User: The target is NADH-quinone oxidoreductase from Negativicutes.

Target sequence: MSRKYLNKVLLGKIENIFKDSVEFIGEEDSPAILTDAKHLLDVLTYLKKEPAIWLNMLSNETAVDYPEYYEMVYHLYSQMVGHTVVVKVRLPKENPVVPSITKIWQSADFQEREIYDLMGIIFEGHSNLKRILLPDDFEGHPLQKNFKALKRETGC

Starting binder sequence: EDVDDYRLDPDDDDEVLIIYVDSDNNISARIGTFEDVFSEDEDLIFLQTFRFRDSDGNLVEVTRGTFEYEEDGTFYLRQIYQYRRLN

Predicted complex (target, then binder):
Amino acid sequence: MSRKYLNKVLLGKIENIFKDSVEFIGEEDSPAILTDAKHLLDVLTYLKKEPAIWLNMLSNETAVDYPEYYEMVYHLYSQMVGHTVVVKVRLPKENPVVPSITKIWQSADFQEREIYDLMGIIFEGHSNLKRILLPDDFEGHPLQKNFKALKRETGC
Amino acid sequence: EDVDDYRLDPDDDDEVLIIYVDSDNNISARIGTFEDVFSEDEDLIFLQTFRFRDSDGNLVEVTRGTFEYEEDGTFYLRQIYQYRRLN
């Protein structure tokens, strides 16, 4: 499979349309598109439907636990054009809510359930947001970095 | 088989949740085995394993994978989950 990153002309088009609702971060040759939960669905819908971009496949969806926030990472791919891009959203840890993208790519369905199950991120609008691995009565989300600290219940 | 409410049995090492993604981005899912996954000619996109302790203190392992394959010029995705107790 041949992969190339979304070219700079198309990145410029995205920037012109979404302006301060998106930011390019990371590697200069392959920057991630950073947006927020409020604009996520509009950005992703544009990326899927714009003919020159046509990111018709969600190849992977993950979450990262950073000290200051959780970060959602969306790996998008166009099977027809043959290019890829990464979109990111940062969420406050005290209220880690992001829109479900299942109405754009149904392939997100079980990945969102897995991320909810293990990391505790809430996907607003998901039709069946339930654990798929851990029991319903399991307390907490074991991939959060603070998981073991929650079980201590210290007086400090 | 409807797997929307299904939970993988961590004591059944051979059990795999398999999600099929068709060319129109529709999904279907079933419980199968690793032989069902590896019996096809597919390109590995992503494979990751997580380990943690459950509420009983047992070490458990989750594997997630995404594969792509092409048939007659159409690309398909396959996602897998395996969940097992490592005792």

Reply: Every structure here, and every gain, loss or neutral effect, is a computational estimate rather than a measurement.

User: What happens with the binder's Glu42 to Pro and Phe50 to Tyr? Loop residue Glu42 has no steady contact, while Phe50, on strand 3, rests against target Leu118 and Leu143.

Reply: Predicted binding is improved, making this the incumbent. Tyr50 keeps only target Leu143, Pro42 makes no steady contact, and binder Tyr81 gains a hydrogen bond to the target's Gln111 backbone. Neither change can be credited alone.

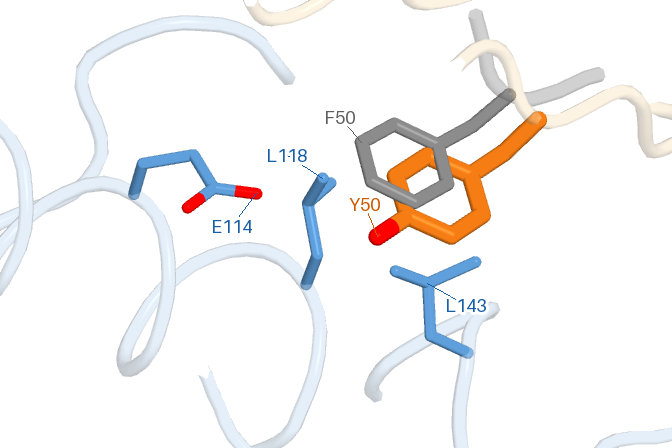
Phe50 to Tyr, with the old side chain gray, the new one orange, and target Glu114, Leu118 and Leu143 blue. Each close-up shows one of several predicted models, with close polar atoms joined by dashes; only those that persist from model to model count as bonds in the text.

User: And Tyr50 to Arg with Gln79 to Phe? Tyr50 touches target Leu143; Gln79, on strand 5, meets target Gln111 and hydrogen-bonds to the Ser107 backbone.

Reply: The pair comes out behind in the prediction. Both replacements still touch those partners, but phenylalanine cannot make the hydrogen bond, and charged arginine probably suits a leucine less well.

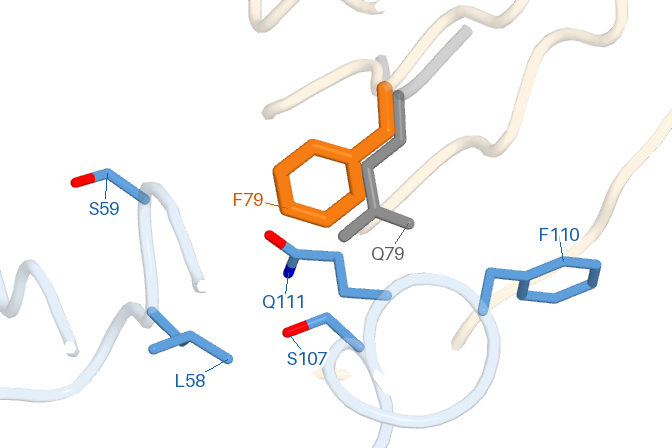
Gln79 to Phe, with target Ser107, Phe110 and Gln111.

User: What about Asp5 to Asn and Phe46 to Val? Loop residue Asp5 forms a salt bridge with target Lys130; Phe46, on strand 3, lies against target Asn60 and Thr62.

Reply: Predicted binding is essentially unchanged, so the incumbent stays. Asn5 hydrogen-bonds to target Lys130, and Val46 only grazes Asn60. Neither the charge nor the ring seems essential.

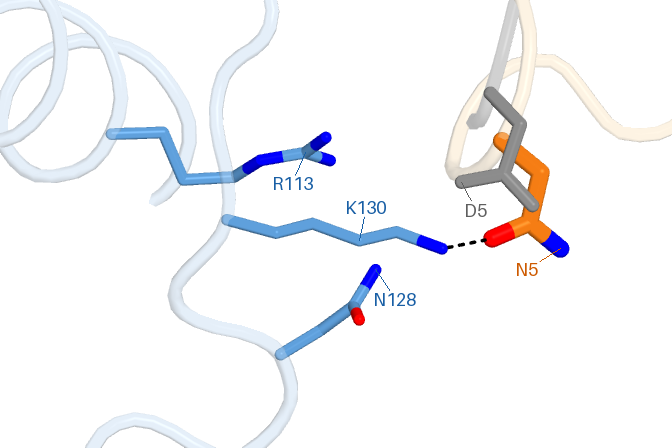
Asp5 to Asn, with target Arg113, Asn128 and Lys130.

User: Glu68 to Ile with Gln79 to Asn? Glu68, on strand 4, pairs with target Arg3 and hydrogen-bonds to Tyr77; Gln79 reaches target Ser107 and Gln111.

Reply: The modelled interaction gets weaker. Ile68 just brushes target Met1, and Asn79 hardly meets Gln111. Removing the charge and shortening the amide likely cost their polar bonds.

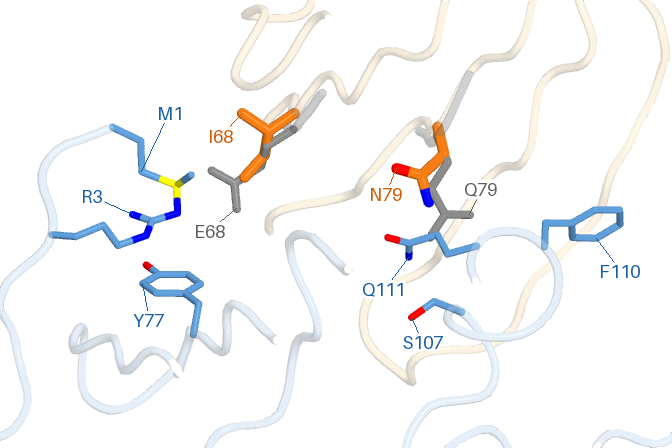
Glu68 to Ile and Gln79 to Asn, with target Arg3, Tyr77, Ser107 and Gln111.

User: How do Arg7 to Phe and Tyr81 to Ile fare? Loop residue Arg7 pairs with target Asp136 and bonds to the Arg131 and Leu134 backbones. Tyr81, on strand 5, contacts target Glu114 and bonds to the Phe110 and Gln111 backbones.

Reply: They are predicted to be damaging. Phe7 settles against target Phe110, Arg113 and Ile132, and Ile81 against Glu114 and Leu133. Nonpolar contact apparently cannot replace the salt bridge and hydrogen bonds.

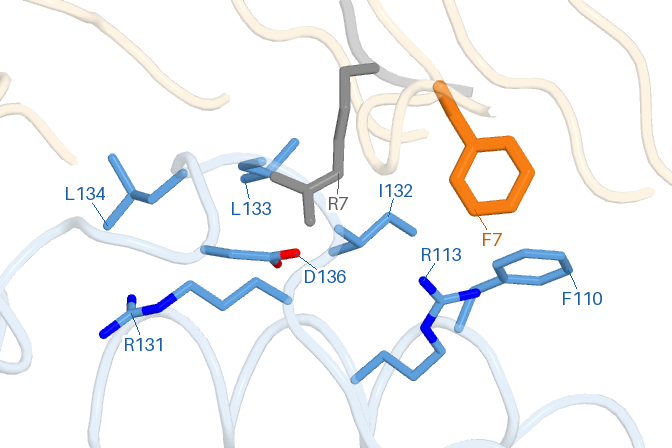
Arg7 to Phe, with target Phe110, Ile132, Leu134 and Asp136.

User: Consider Ile27 to Glu and Thr66 to Asn. Ile27, on strand 2, sits against target Gln106, Ser107, Asp109 and Phe110; Thr66, on strand 4, skims target Ser59, Asn60 and Gln111.

Reply: The predicted effect is negative. Asn66 hydrogen-bonds to target Ser59 and Asn60, but Glu27 puts a negative charge beside Asp109, and repulsion may outweigh that gain.

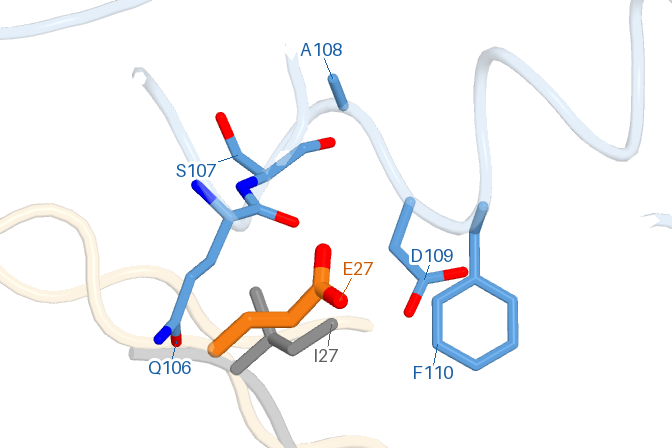
Ile27 to Glu, with target Gln106, Asp109 and Phe110.

User: What of Ile19 to Leu and Phe46 to Gln? Ile19, on strand 1, touches target Phe110, and Phe46 touches target Asn60 and Thr62.

Reply: Predicted binding is sharply reduced. Gln46 hydrogen-bonds to target Asn60 and Leu19 still meets Phe110, but binder Ala29 loses Phe110 and binder Gln79 its Ser107 bond. Since position 46 accepts valine, altered shape at 19 may be responsible.

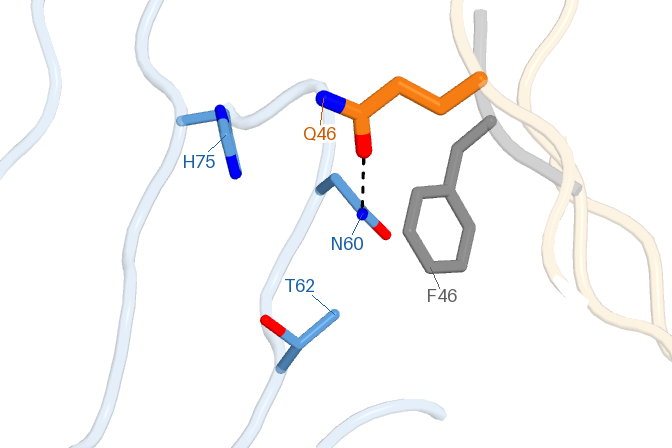
Phe46 to Gln, with target Asn60, Thr62 and His75.

User: Tyr6 to Thr with Leu77 to Gln? Loop residue Tyr6 grazes target Ile132; Leu77, on strand 5, leans on target Met57.

Reply: This variant falls behind in the prediction. Thr6 has no steady contact, while Gln77 keeps target Met57 and bonds to the Leu58 backbone. Burying an amide may cost more than that bond returns, and binder Arg7 also loses its Leu134 bond.

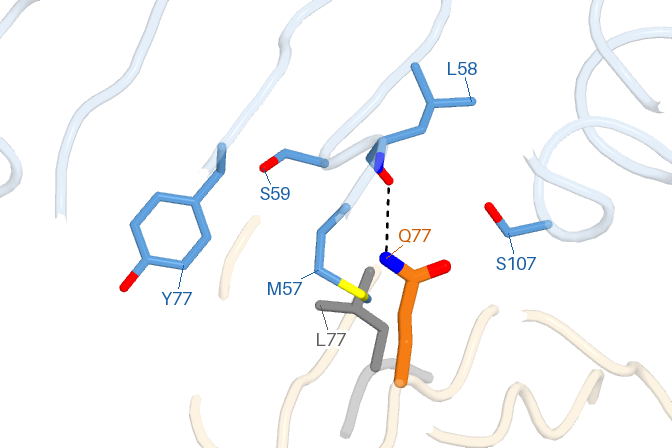
Leu77 to Gln, with target Met57, Leu58 and Ser59.

User: And Phe46 to Ala with Phe52 to Ala? Phe46 meets target Asn60 and Thr62; Phe52, also on strand 3, covers target Leu134 and Pro142.

Reply: Predicted binding is reduced. Ala46 retains only target Asn60, and Ala52 only Pro142. With valine tolerated at 46, the lost hydrophobic cover at 52 is the likelier cause.

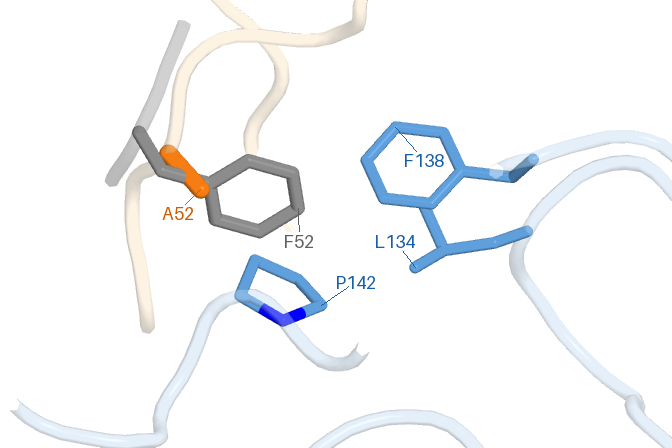
Phe52 to Ala, with target Leu134, Phe138 and Pro142.

User: What about Phe46 to Asn and Thr74 to Gln? Phe46 lies on target Asn60 and Thr62; Thr74, on strand 5, has no steady partner.

Reply: The modelled interaction gets stronger, and this becomes the incumbent. Asn46 has no steady contact and Gln74 merely brushes target Gln79. However, binder Gly73 now bonds to target Gln79, binder Phe75 reaches Met57, and binder Phe52 reaches Phe138. The benefit may be an indirect reseating, attributable to either change.

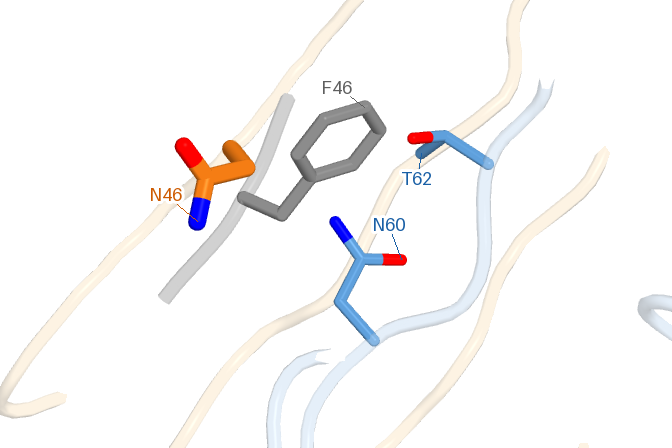
Phe46 to Asn, with target Asn60 and Thr62.

User: Leu77 to Phe with Tyr81 to Phe? Leu77 now rests on target Ser59; Tyr81 touches target Leu133 and hydrogen-bonds to Glu114.

Reply: The predicted effect is negative. Phe77 contacts target Met57 and Ser59, and Phe81 contacts Phe110, Gln111 and Glu114. The missing hydroxyl removes the Glu114 bond, a plausible cause, though bulk at 77 could contribute.

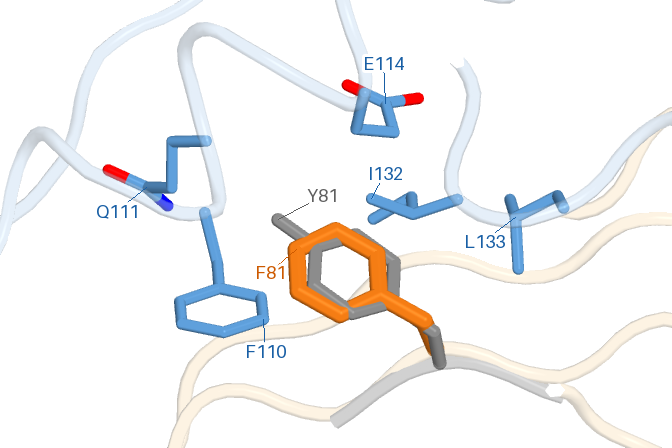
Tyr81 to Phe, with target Phe110, Gln111 and Glu114.

User: How about Tyr50 to Lys and Phe52 to Leu? Tyr50 meets target Leu143; Phe52 spans target Leu134, Phe138 and Pro142.

Reply: These come out far behind in the prediction. Lys50 still touches target Leu143, but Leu52 keeps only Pro142. This nonpolar patch seems to favor broad rings.

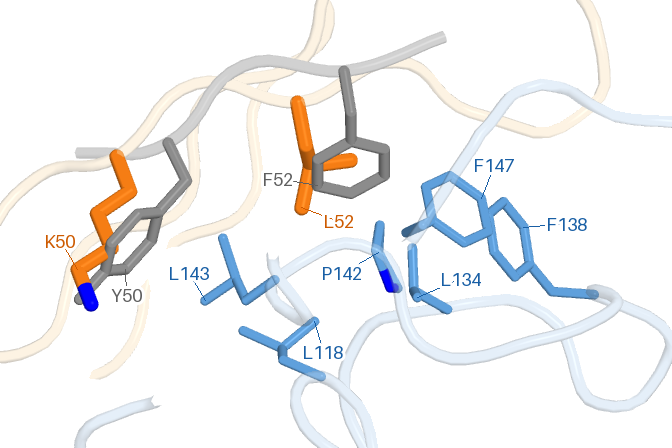
Phe52 to Leu and Tyr50 to Lys, with target Leu134, Phe138, Pro142 and Leu143.

User: Tyr50 to Val with Leu77 to Asn? The old residues touch target Leu143 and Ser59, respectively.

Reply: The pair is predicted to be severely damaging. No reliable bound arrangement emerges, so contacts cannot explain it. Shrinking one side chain and making the other polar may undermine separate patches at once.

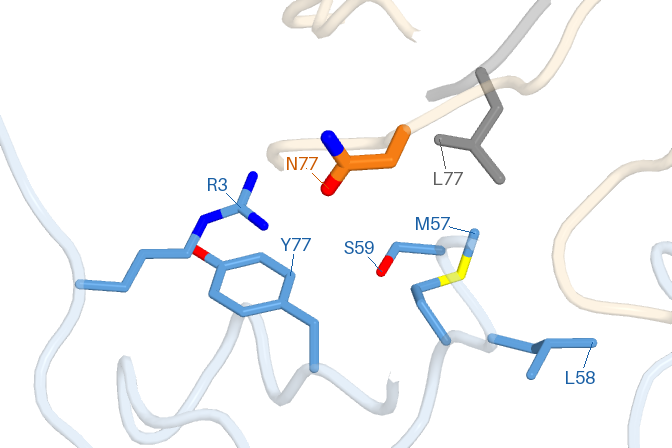
Leu77 to Asn, overlaid on the incumbent's pose, with target Met57, Leu58 and Ser59.

User: And Asp54 to Asn with Glu68 to Leu? Asp54, on strand 3, contacts target Phe138; Glu68 pairs with target Arg3.

Reply: The modelled interaction weakens. Asn54 only skims target Phe138 and Leu68 only skims Met57, while binder Phe52 loses Phe138. As with isoleucine at 68, the missing salt bridge may matter.

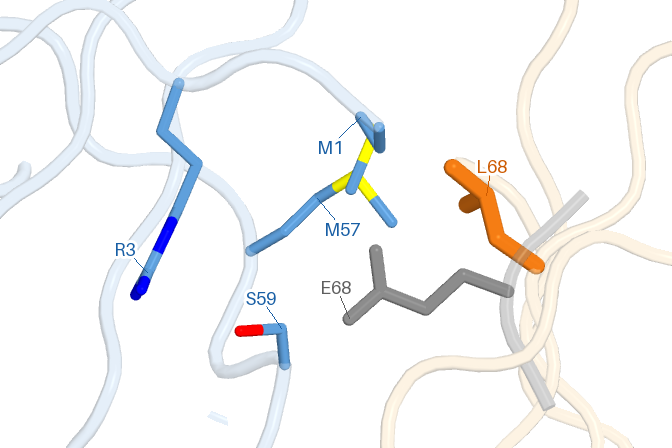
Glu68 to Leu, with target Arg3, Met57 and Ser59.

User: What about Ser23 to Tyr and Leu77 to Trp? Loop residue Ser23 grazes target Asn56 and Met57; Leu77 sits on target Ser59.

Reply: Predicted binding is greatly reduced. Tyr23 makes only glancing contacts, Trp77 lies against target Met57, and binder Gly73 loses its bond to target Gln79. The large rings may disturb the fit.

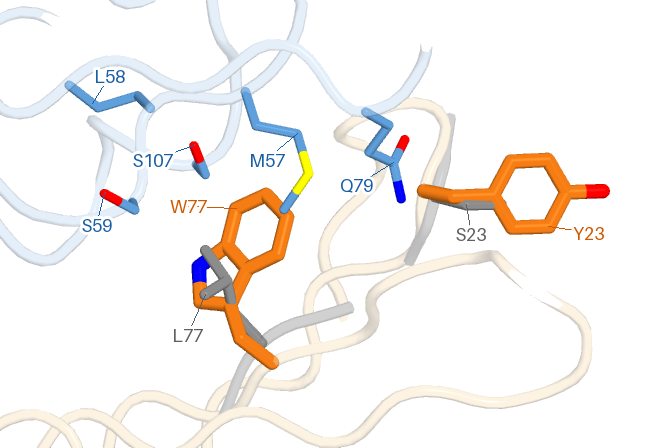
Leu77 to Trp and Ser23 to Tyr, with target Met57, Ser59 and Gln79.

User: Ser55 to Ala with Tyr83 to Thr? Loop residue Ser55 brushes target Phe138, Lys151 and Cys156; Tyr83, on strand 5, covers target Leu133 and Leu134.

Reply: The prediction puts this behind the incumbent. Ala55 has no steady partner, and Thr83 trades the leucine packing for a hydrogen bond to the target's Leu133 backbone, probably a poor exchange.

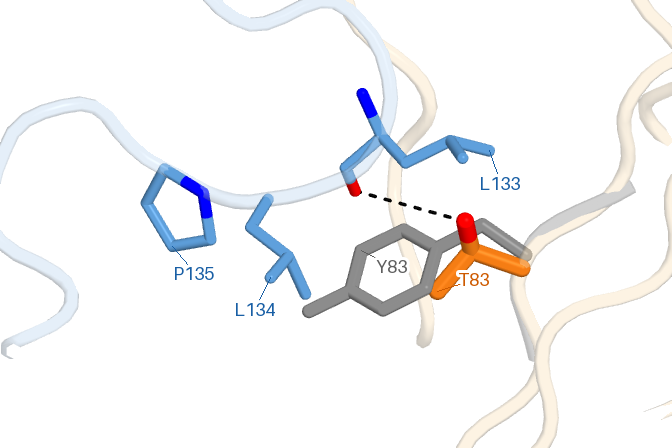
Tyr83 to Thr, with target Leu133, Leu134 and Pro135.

User: And Arg53 to Tyr with Ser55 to Arg? Both lightly touch target Phe138 and Lys151, Arg53 from strand 3.

Reply: They are predicted to be damaging. Arg55 gains a salt bridge with target Asp137, and Tyr53 remains peripheral. Binder Phe52, Gly73 and Phe75 lose contacts gained with the incumbent, which may outweigh an exposed charge pair.

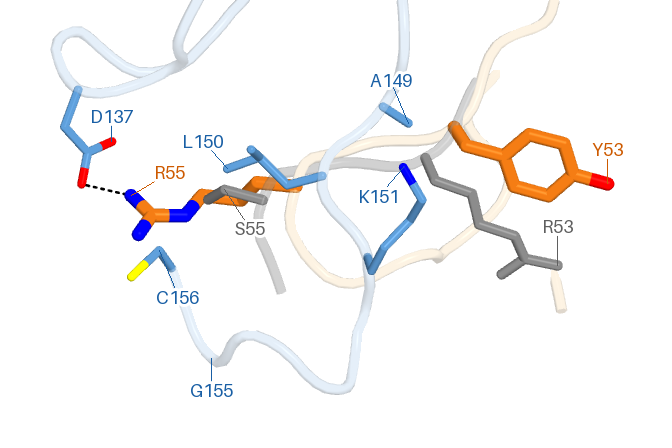
Ser55 to Arg and Arg53 to Tyr, with target Asp137, Ala149 and Lys151.

User: What of Val3 to Ile and Ile19 to Glu? Loop residue Val3 and strand residue Ile19 both touch target Phe110.

Reply: The modelled interaction gets much weaker. Both replacements still meet target Phe110, but burying a carboxylate against that ring is probably costly. Since leucine also fares badly at 19, shape may matter alongside polarity.

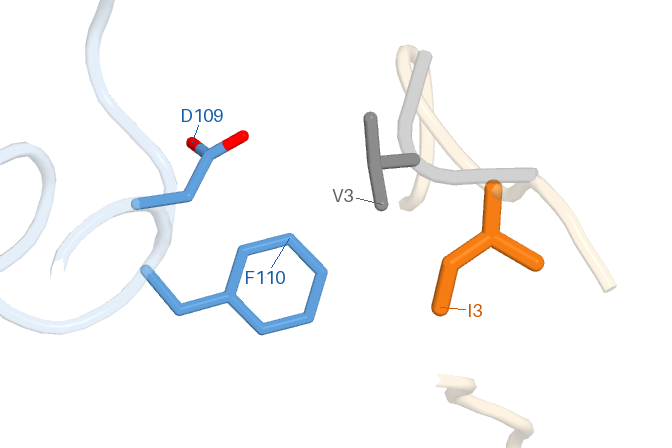
Val3 to Ile, with target Asp109 and Phe110.

User: Which design is best overall?

Reply: The incumbent carrying Glu42 to Pro, Phe50 to Tyr, Phe46 to Asn and Thr74 to Gln. It comes out far ahead of the start in the prediction, with a confidently modelled interface.

Final binder sequence: EDVDDYRLDPDDDDEVLIIYVDSDNNISARIGTFEDVFSEDPDLINLQTYRFRDSDGNLVEVTRGTFEYEEDGQFYLRQIYQYRRLN

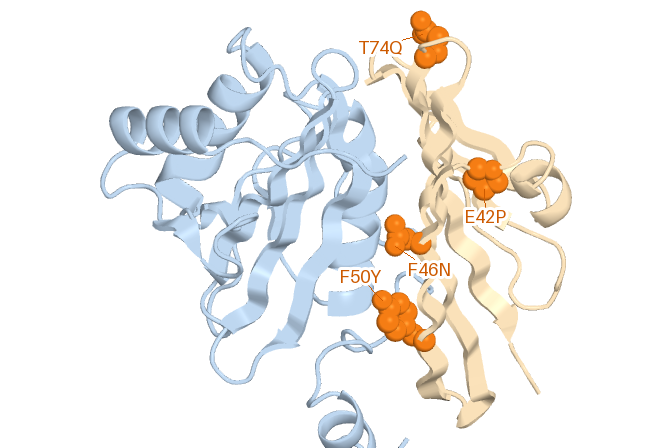
The final complex, with target pale blue, binder pale orange, and side chains differing from the start as orange spheres.

User: What does this target want from a binder?

Reply: Every step pairs its changes, so individual roles are inferred. The predictions favor nonpolar side chains around target Phe110, especially binder Ile19 and Ile27. They favor aromatic rings at binder positions 50, 52 and 83, covering target Leu133, Leu134, Phe138, Pro142 and Leu143, and a medium-sized leucine at 77.

The favored polar anchors are binder Arg7 with target Asp136, binder Glu68 with target Arg3, binder Gln79 with the target's Ser107 backbone, and binder Tyr81 with target Glu114. Binder Arg64 also pairs with Glu114 but is untested, and position 46 needs no ring.

The predictions argue against acids near target Phe110 or Asp109, bulky or polar residues at binder position 77, and trading hydrophobic cover for a stray hydrogen bond or salt bridge.